# Designing a minibinder against a DUF2911 protein

A tryptophan on a surface loop, with a phenylalanine nearby, marks this site on a DUF2911 domain-containing protein from Bacteroidota. The binder is a 73-residue helical miniprotein.

Target sequence: MKIFKILFFFTLITLIGCNTKSPRQQASGKIEGVAITVDYGAPSVKGRTVWGGLEPYDKVWRAGANENTTISFDKNVTINGQPLPAGKYGFFIIPKEHGDWIVIFNKKNDEWGAFSYKQEEDALRVTLTPQFTTDVQEQLKYTVAENSIGFAWEKVRLNILVKKQ

Starting binder: SAEDEATEIIAEMMKDGDIDKDKIEELLKEAFGVDEVEEDKVEIAVSILKKAVDDGKEYTLDDIRYMMIQIMI

Co-folded model of the target and the binder:
Amino acid sequence: MKIFKILFFFTLITLIGCNTKSPRQQASGKIEGVAITVDYGAPSVKGRTVWGGLEPYDKVWRAGANENTTISFDKNVTINGQPLPAGKYGFFIIPKEHGDWIVIFNKKNDEWGAFSYKQEEDALRVTLTPQFTTDVQEQLKYTVAENSIGFAWEKVRLNILVKKQ
Amino acid sequence: SAEDEATEIIAEMMKDGDIDKDKIEELLKEAFGVDEVEEDKVEIAVSILKKAVDDGKEYTLDDIRYMMIQIMI
Repeated sequence: MKIFKILFFFTLITLIGCNTKSPRQQASGKIEGVAITVDYGAPSVKGRTVWGGLEPYDKVWRAGANENTTISFDKNVTINGQPLPAGKYGFFIIPKEHGDWIVIFNKKNDEWGAFSYKQEEDALRVTLTPQFTTDVQEQLKYTVAENSIGFAWEKVRLNILVKKQ
Repeated sequence: SAEDEATEIIAEMMKDGDIDKDKIEELLKEAFGVDEVEEDKVEIAVSILKKAVDDGKEYTLDDIRYMMIQIMI
């Protein structure tokens, strides 16, 4: 068996695997002793128009890729000052062309995307002021920081303030 | 447009309750102008549409179009 053929075969398999679907990612940490986990699909920009294109304004967005983004809290919290019980929530965002964006914690957390989203299952909606950067976050990323859950994709940044109740 | 035609055909499949995997694959190729759609993406689309039919929830043409875009991301 020739080394050249083996190398060529492995390279082809690797390239095919990278083109399937957005990878599943996880971010975790503690805020005021509350254990937090974000589980999400991480899409990339890939030279496309994200806001107002792939993700229309004024439409509930799955805030990730494929299966629901979930955010779990092992204790009761406030989200930007509004109460949210301990639990695991489906997380969604409504992008806005102008003004504050809406983030949604939904009691349904195990569906694909926003196709079956129902507002009556919302546990909480909060408005957030988006930050816009000059740098592009190519792959969508969540972080759990000292006092917030961070979201970054393309030029948009959101900070979700979390406190223990 | 090809997206509009695909959306309307999918809506008719949903009304009939008869989601055809091979037809979904062809509609995605036509709507996005691609030669191939990965099997995983076709299977996700079929699964979502079958669940939607089983749930009996009404969907707009815009909902179906957006679902196709989200599949292909």

The structures here are computed, so every effect on binding is a prediction, not a measurement. Each mutant changes one binder residue and is compared with the parent sequence, the best design up to that point.

## 1. What does isoleucine 24 to valine do?

Ile24, in the binder's second helix, has no steady contact with the target. The mutation is predicted to be beneficial, and Val24 joins the parent sequence. Valine also stays clear of the target, so contacts do not explain the gain.

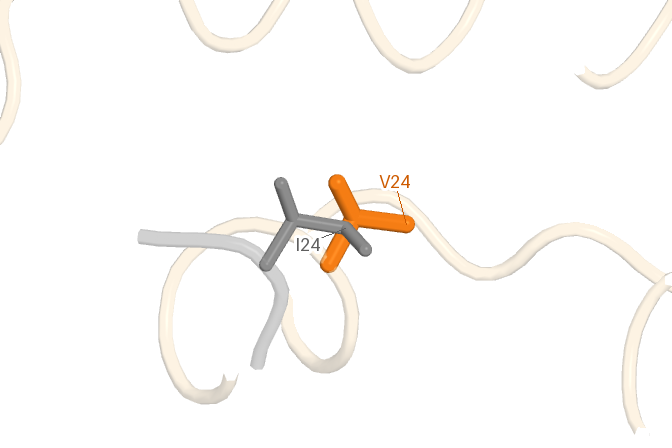
Isoleucine 24 to valine, with the old side chain gray and the new one orange; target residues, blue in the close-ups, are too distant to appear. The close-ups each come from a single predicted structure, whose polar contacts are dashed; the text goes by what most predictions agree on, which may be fewer bonds.

## 2. How does aspartate 63 to alanine fare?

Asp63, in the binder's fourth helix, forms a salt bridge with target Lys59. The mutant ranks lower. Alanine only grazes target Phe115, and losing negative charge near the lysine may be the cost.

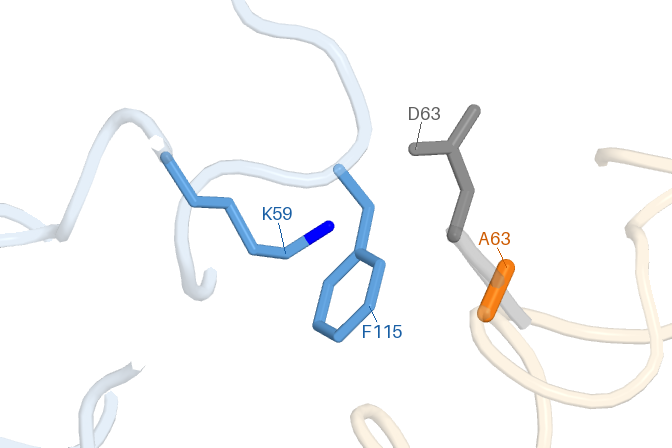
Aspartate 63 to alanine, with target Lys59 and Phe115.

## 3. What about aspartate 62 to alanine?

Neighboring binder residue Asp62 also pairs with target Lys59. Predicted binding is reduced. Alanine makes no lasting contact, which suggests that this acid helps complement the lysine's charge.

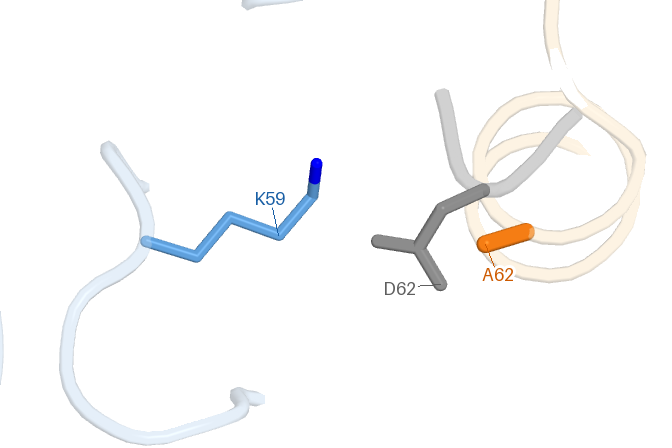
Aspartate 62 to alanine, with target Lys59.

## 4. What follows from isoleucine 44 to tyrosine?

Ile44, in the binder's third helix, packs against target Trp112. This mutant is predicted to bind worse. Yet tyrosine touches target Lys21, Asn66 and Trp112 and hydrogen-bonds to Glu67 and Trp112. Added contacts need not mean a better fit, and a compact aliphatic group may suit this spot better.

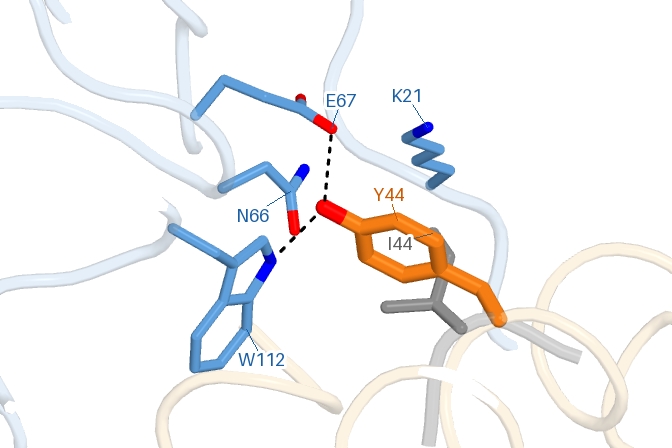
Isoleucine 44 to tyrosine, with the old binder laid onto the new pose beside target Lys21, Asn66, Glu67 and Trp112.

## 5. How does isoleucine 73 to tyrosine compare?

Ile73, the binder's last residue, rests on target Leu54. The mutation is predicted to be deleterious. Tyrosine's backbone hydrogen-bonds to target Arg48 and binder Asp63 now meets target Phe115, but binder Gln70 loses its hydrogen bonds to target Glu55 and the Leu54 backbone. The ring may unsettle that nearby network.

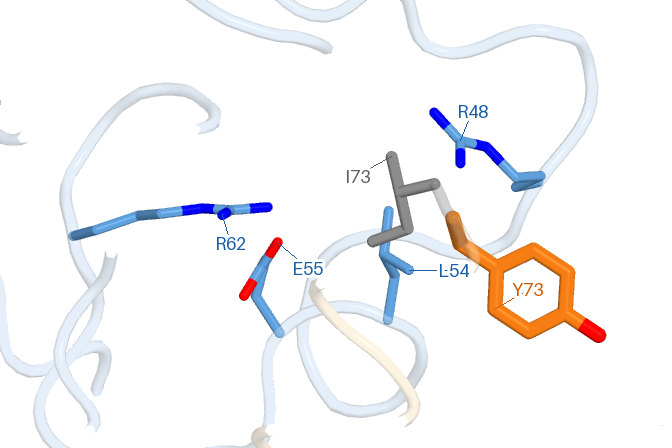
Isoleucine 73 to tyrosine, with target Arg48, Leu54, Glu55 and Arg62.

## 6. What does glutamine 70 to tyrosine do?

Gln70, in the binder's fourth helix, hydrogen-bonds to target Glu55, Arg62 and the Leu54 backbone, and packs against Arg62 and Trp112. Its own backbone also bonds to Arg62. The mutant ranks far lower and has no reliably modeled placement. A bulky ring probably cannot replace an amide that both donates and accepts hydrogen bonds.

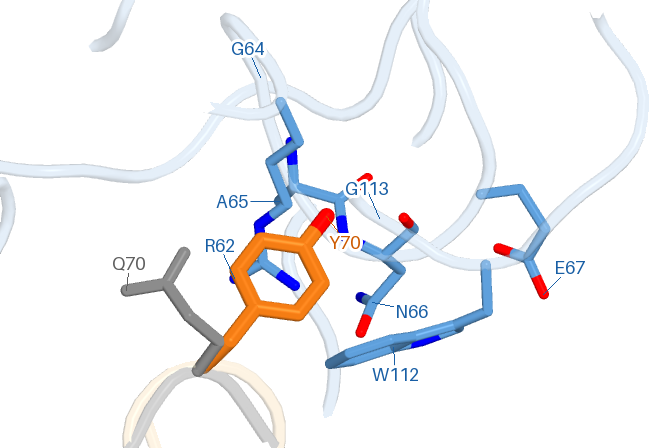
Glutamine 70 to tyrosine, laid onto the parent's pose near target Arg62, Asn66 and Trp112.

## 7. And isoleucine 73 to valine?

The binder's terminal isoleucine lies against target Leu54. Predicted binding is essentially unchanged, and the parent sequence keeps isoleucine. Valine only brushes target Ser22, Pro43, Arg48, Leu54, Glu55 and Arg62, so a small branched hydrophobe seems sufficient.

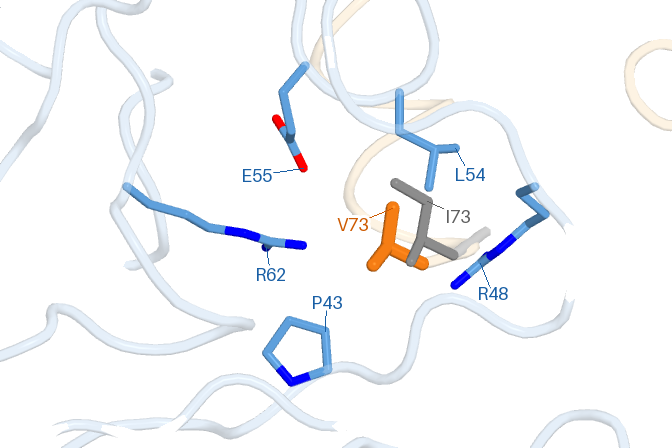
Isoleucine 73 to valine, with target Pro43, Arg48, Leu54, Glu55 and Arg62.

## 8. What comes of lysine 57 to alanine?

From a binder loop, Lys57 hydrogen-bonds to the backbone of target Phe115 and Tyr117. The mutant is predicted to bind much worse. Alanine makes no steady contact, presumably lacking the reach and the amino group needed to hold that target loop.

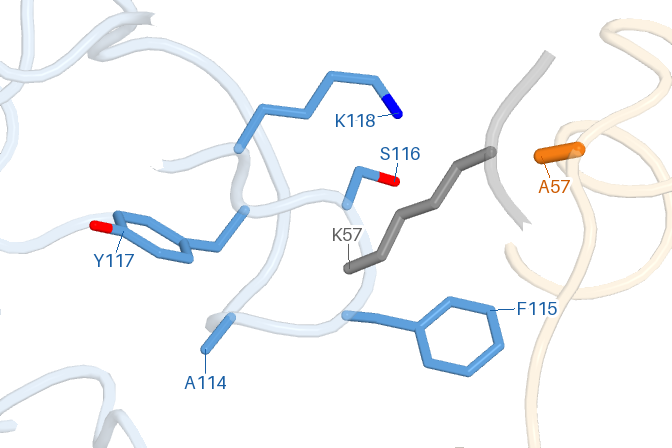
Lysine 57 to alanine, with target Phe115, Ser116 and Tyr117.

## 9. How does tyrosine 66 to histidine fare?

Tyr66, in the binder's fourth helix, hydrogen-bonds to target Glu55 and packs against Pro56 and Lys59. The mutant ranks lower. Histidine keeps the same partners, so they do not explain the drop; its smaller, more polar ring may cover them less well.

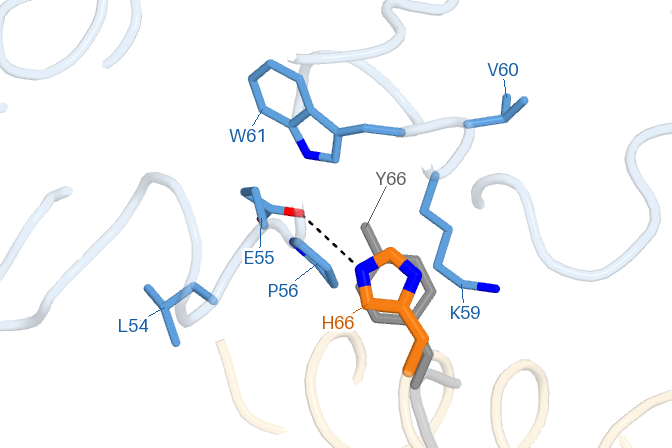
Tyrosine 66 to histidine, with target Glu55, Pro56 and Lys59.

## 10. What happens with isoleucine 48 to arginine?

Ile48, in the binder's third helix, touches both Trp112 and Phe115 of the target. The mutation is predicted to be strongly deleterious, and the binder's position becomes uncertain. A long, charged side chain is probably hard to bury against these rings.

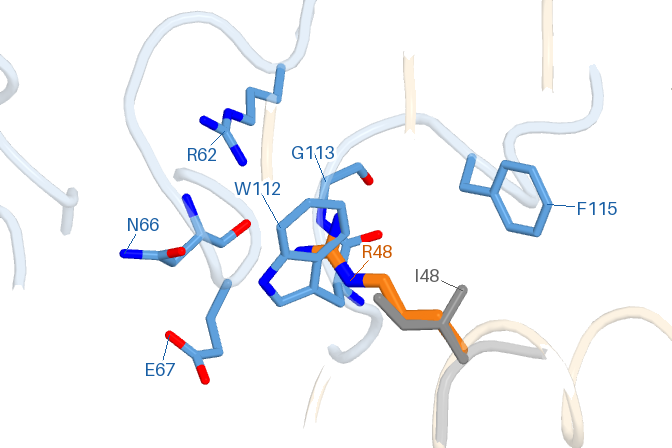
Isoleucine 48 to arginine, laid onto the parent's pose near target Arg62, Trp112 and Phe115.

## 11. What about methionine 67 to tyrosine?

Met67, in the binder's fourth helix, packs against target Phe115. Predicted binding is reduced. Tyrosine still meets Phe115, and binder Lys51 now does too, but the binder shifts on the target. Flexible methionine may fit where a rigid ring forces an adjustment.

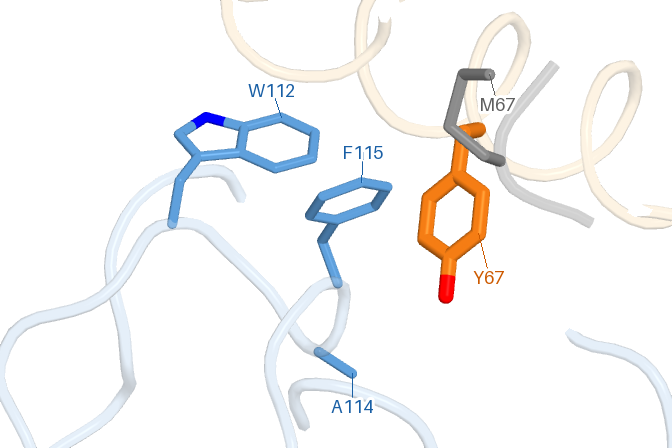
Methionine 67 to tyrosine, with target Trp112, Ala114 and Phe115.

## 12. How does isoleucine 64 to arginine compare?

In the parent sequence, Ile64 of the fourth helix also lies against target Phe115. The mutant ranks much lower, with no dependable bound arrangement. The charge may disrupt hydrophobic packing at the interface or within the binder.

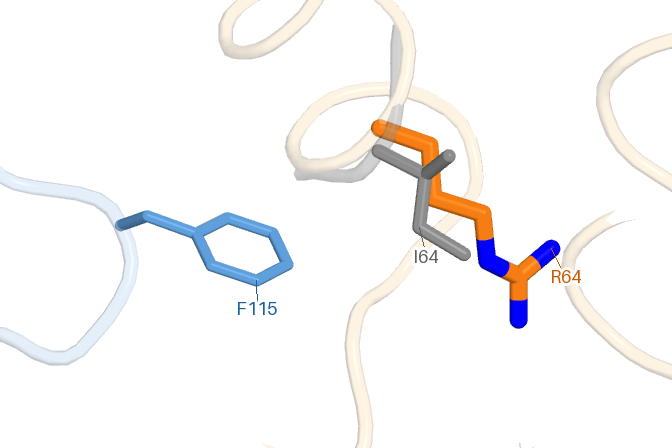
Isoleucine 64 to arginine, laid onto the parent's pose beside target Phe115.

## 13. What does isoleucine 73 to lysine do?

The binder's Ile73 makes a nonpolar contact with target Leu54. This mutant is predicted to bind far worse and cannot be placed with confidence. Lysine probably suits the leucine poorly and may be repelled by target Arg48 and Arg62.

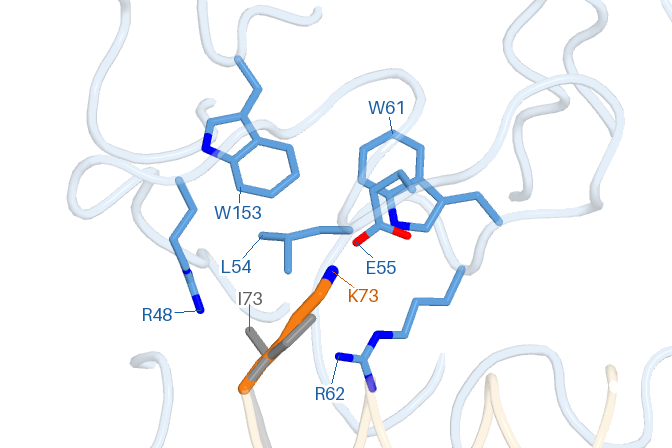
Isoleucine 73 to lysine, laid onto the parent's pose near target Arg48, Leu54, Arg62 and Trp153.

## 14. What follows from aspartate 63 to glutamate?

Binder Asp63 is salt-bridged to target Lys59. The mutation is predicted to be neutral and is not carried forward. Glutamate has no steady target contact, so the bridge itself looks dispensable. Since alanine ranks lower, negative charge may be what matters.

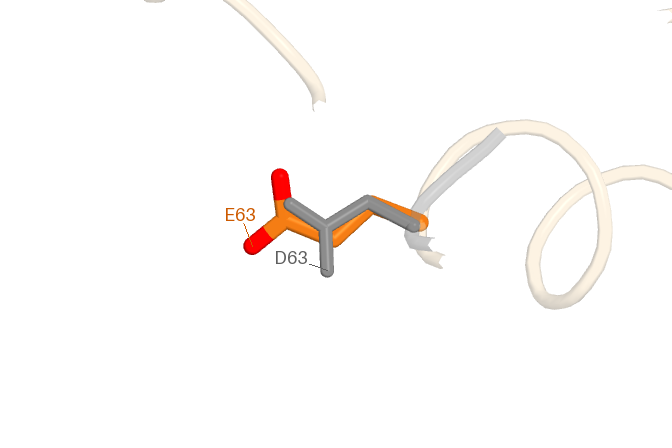
Aspartate 63 to glutamate, with the old binder laid onto the new pose and no target residue close enough to draw.

## 15. And tyrosine 66 to tryptophan?

Binder Tyr66 lies on target Pro56 and Lys59 while bonding to Glu55. Predicted binding is sharply reduced, and the modeled complex is unreliable. Tryptophan may be too broad for this spot, and it lacks tyrosine's hydroxyl.

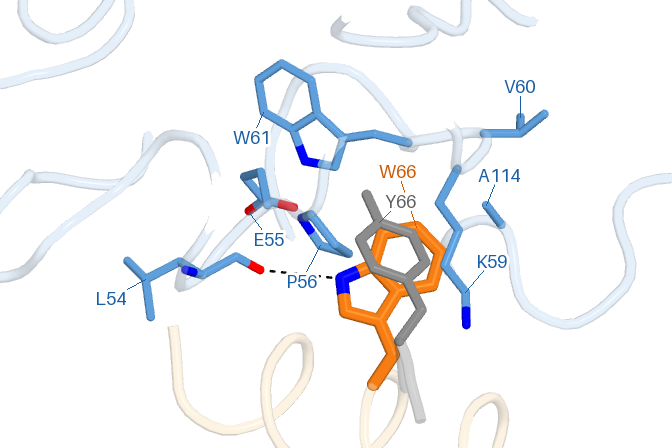
Tyrosine 66 to tryptophan, with target Glu55, Pro56, Lys59 and Trp61.

## 16. What comes of lysine 41 to leucine?

Lys41, in the binder's third helix, only grazes target Thr20. The mutant ranks higher and becomes the parent sequence. Leu41 packs against target Lys21, as binder Ile44 now does, while binder Ile73 gains contact with target Ala65 and a backbone hydrogen bond to Arg48. Leucine plausibly removes charge repulsion and cushions the target lysine's hydrocarbon stem.

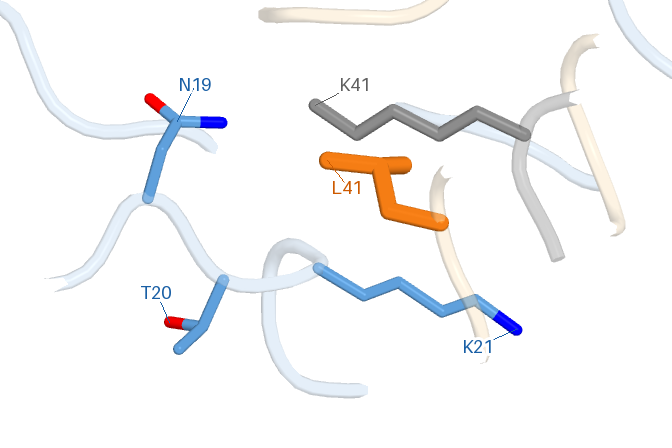
Lysine 41 to leucine, with target Asn19, Thr20 and Lys21.

## 17. How does glutamine 70 to arginine fare?

Binder Gln70 retains its hydrogen bonds to target Leu54, Glu55 and Arg62, and packs against Arg62, Trp112 and now Phe115. The mutation is predicted to be highly deleterious, leaving no trustworthy placement. Like tyrosine, arginine is probably too large to reproduce the amide's bonds, and it brings positive charge near Arg62.

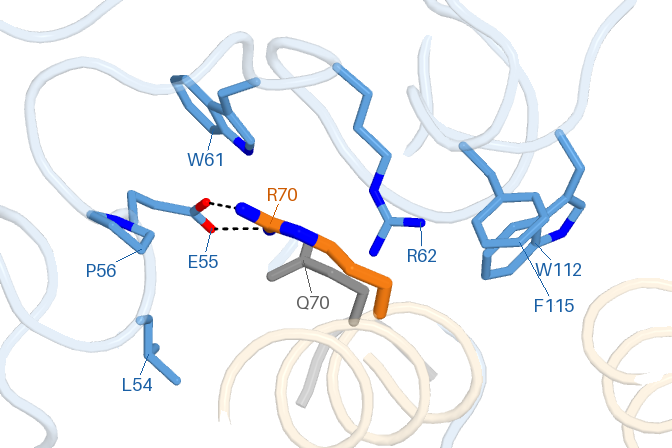
Glutamine 70 to arginine, with target Leu54, Glu55, Arg62, Trp112 and Phe115.

## 18. What happens with tyrosine 66 to glycine?

Binder Tyr66 bonds to target Glu55 and now packs against Phe115 as well as Pro56 and Lys59. The mutant ranks far lower, and how it sits on the target is unclear. Glycine removes the whole side chain and may also loosen the helix.

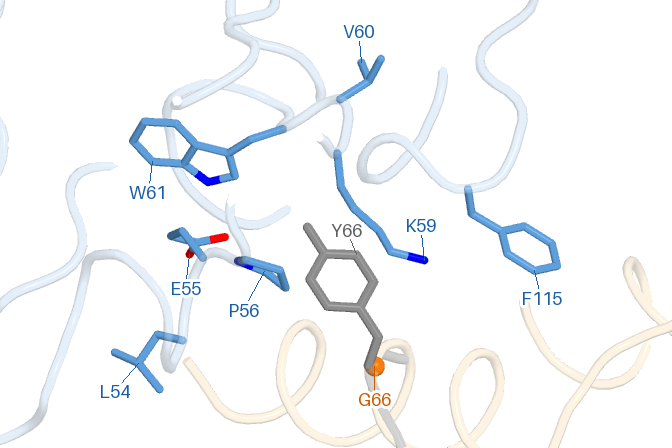
Tyrosine 66 to glycine, with target Glu55, Pro56, Lys59 and Phe115.

## 19. What does tyrosine 59 to tryptophan do?

Tyr59, in a binder loop, touches target Phe115 in the starting design but has no steady contact in the parent sequence. Predicted binding is greatly improved, and the mutation is kept. Trp59 packs against Phe115, and binder Ile48 regains that contact, so the larger ring probably helps enclose the phenylalanine.

Elsewhere, binder Glu38 packs against target Lys21 and binder Asp40 forms a salt bridge with it. Binder Glu36 and Glu38 lose their backbone hydrogen bonds to target Asn19, and Glu38 leaves target Thr20.

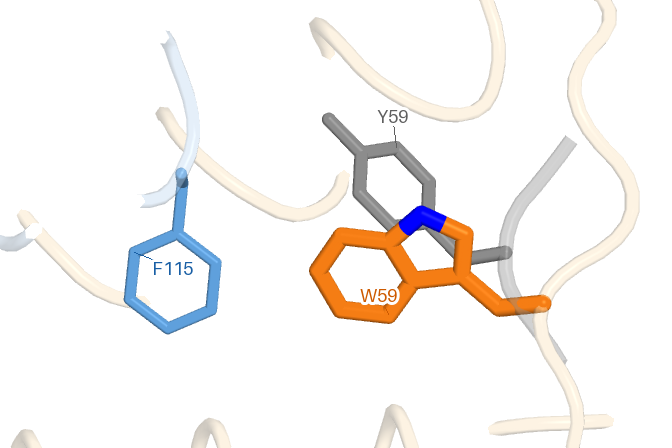
Tyrosine 59 to tryptophan, with target Phe115.

## The resulting design

The best design carries isoleucine 24 to valine, lysine 41 to leucine and tyrosine 59 to tryptophan. It ranks far higher than the starting binder, and its interface is modeled with confidence.

Final binder: SAEDEATEIIAEMMKDGDIDKDKVEELLKEAFGVDEVEEDLVEIAVSILKKAVDDGKEWTLDDIRYMMIQIMI

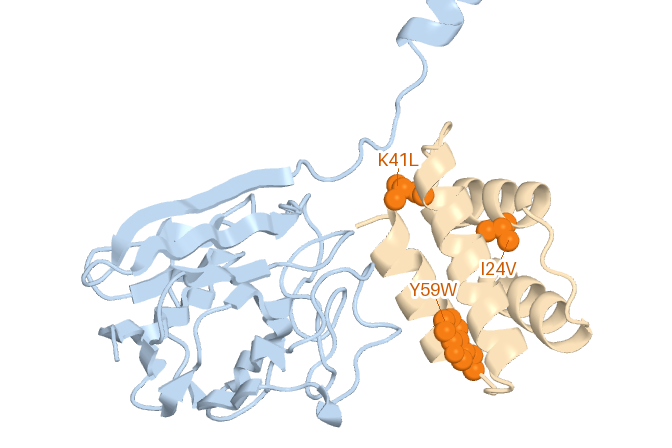
The final complex, with the target pale blue, the binder pale orange and the mutated side chains as orange spheres.

## What this target wants

The predictions favor a hydrophobic cover for target Trp112 and Phe115, built from binder Ile44, Ile48, Trp59, Met67 and Ile71. They also favor glutamine at binder position 70 for the hydrogen bonds around target Arg62, tyrosine at 66 over target Pro56 and Lys59, and isoleucine or valine at 73 against target Leu54. Beside target Lys21, leucine is preferred to lysine at binder position 41.

Binder Lys57 and the acids at 62 and 63 look worth keeping, since alanine ranks lower at each, although none makes a steady contact in the final model.

The predictions argue against positive charge at binder positions 48, 64, 70 and 73, against tyrosine at 44, 67, 70 and 73, and against histidine, tryptophan or glycine at 66. Among the positions tried, a larger aromatic ring is favored only at binder position 59, where it reaches target Phe115.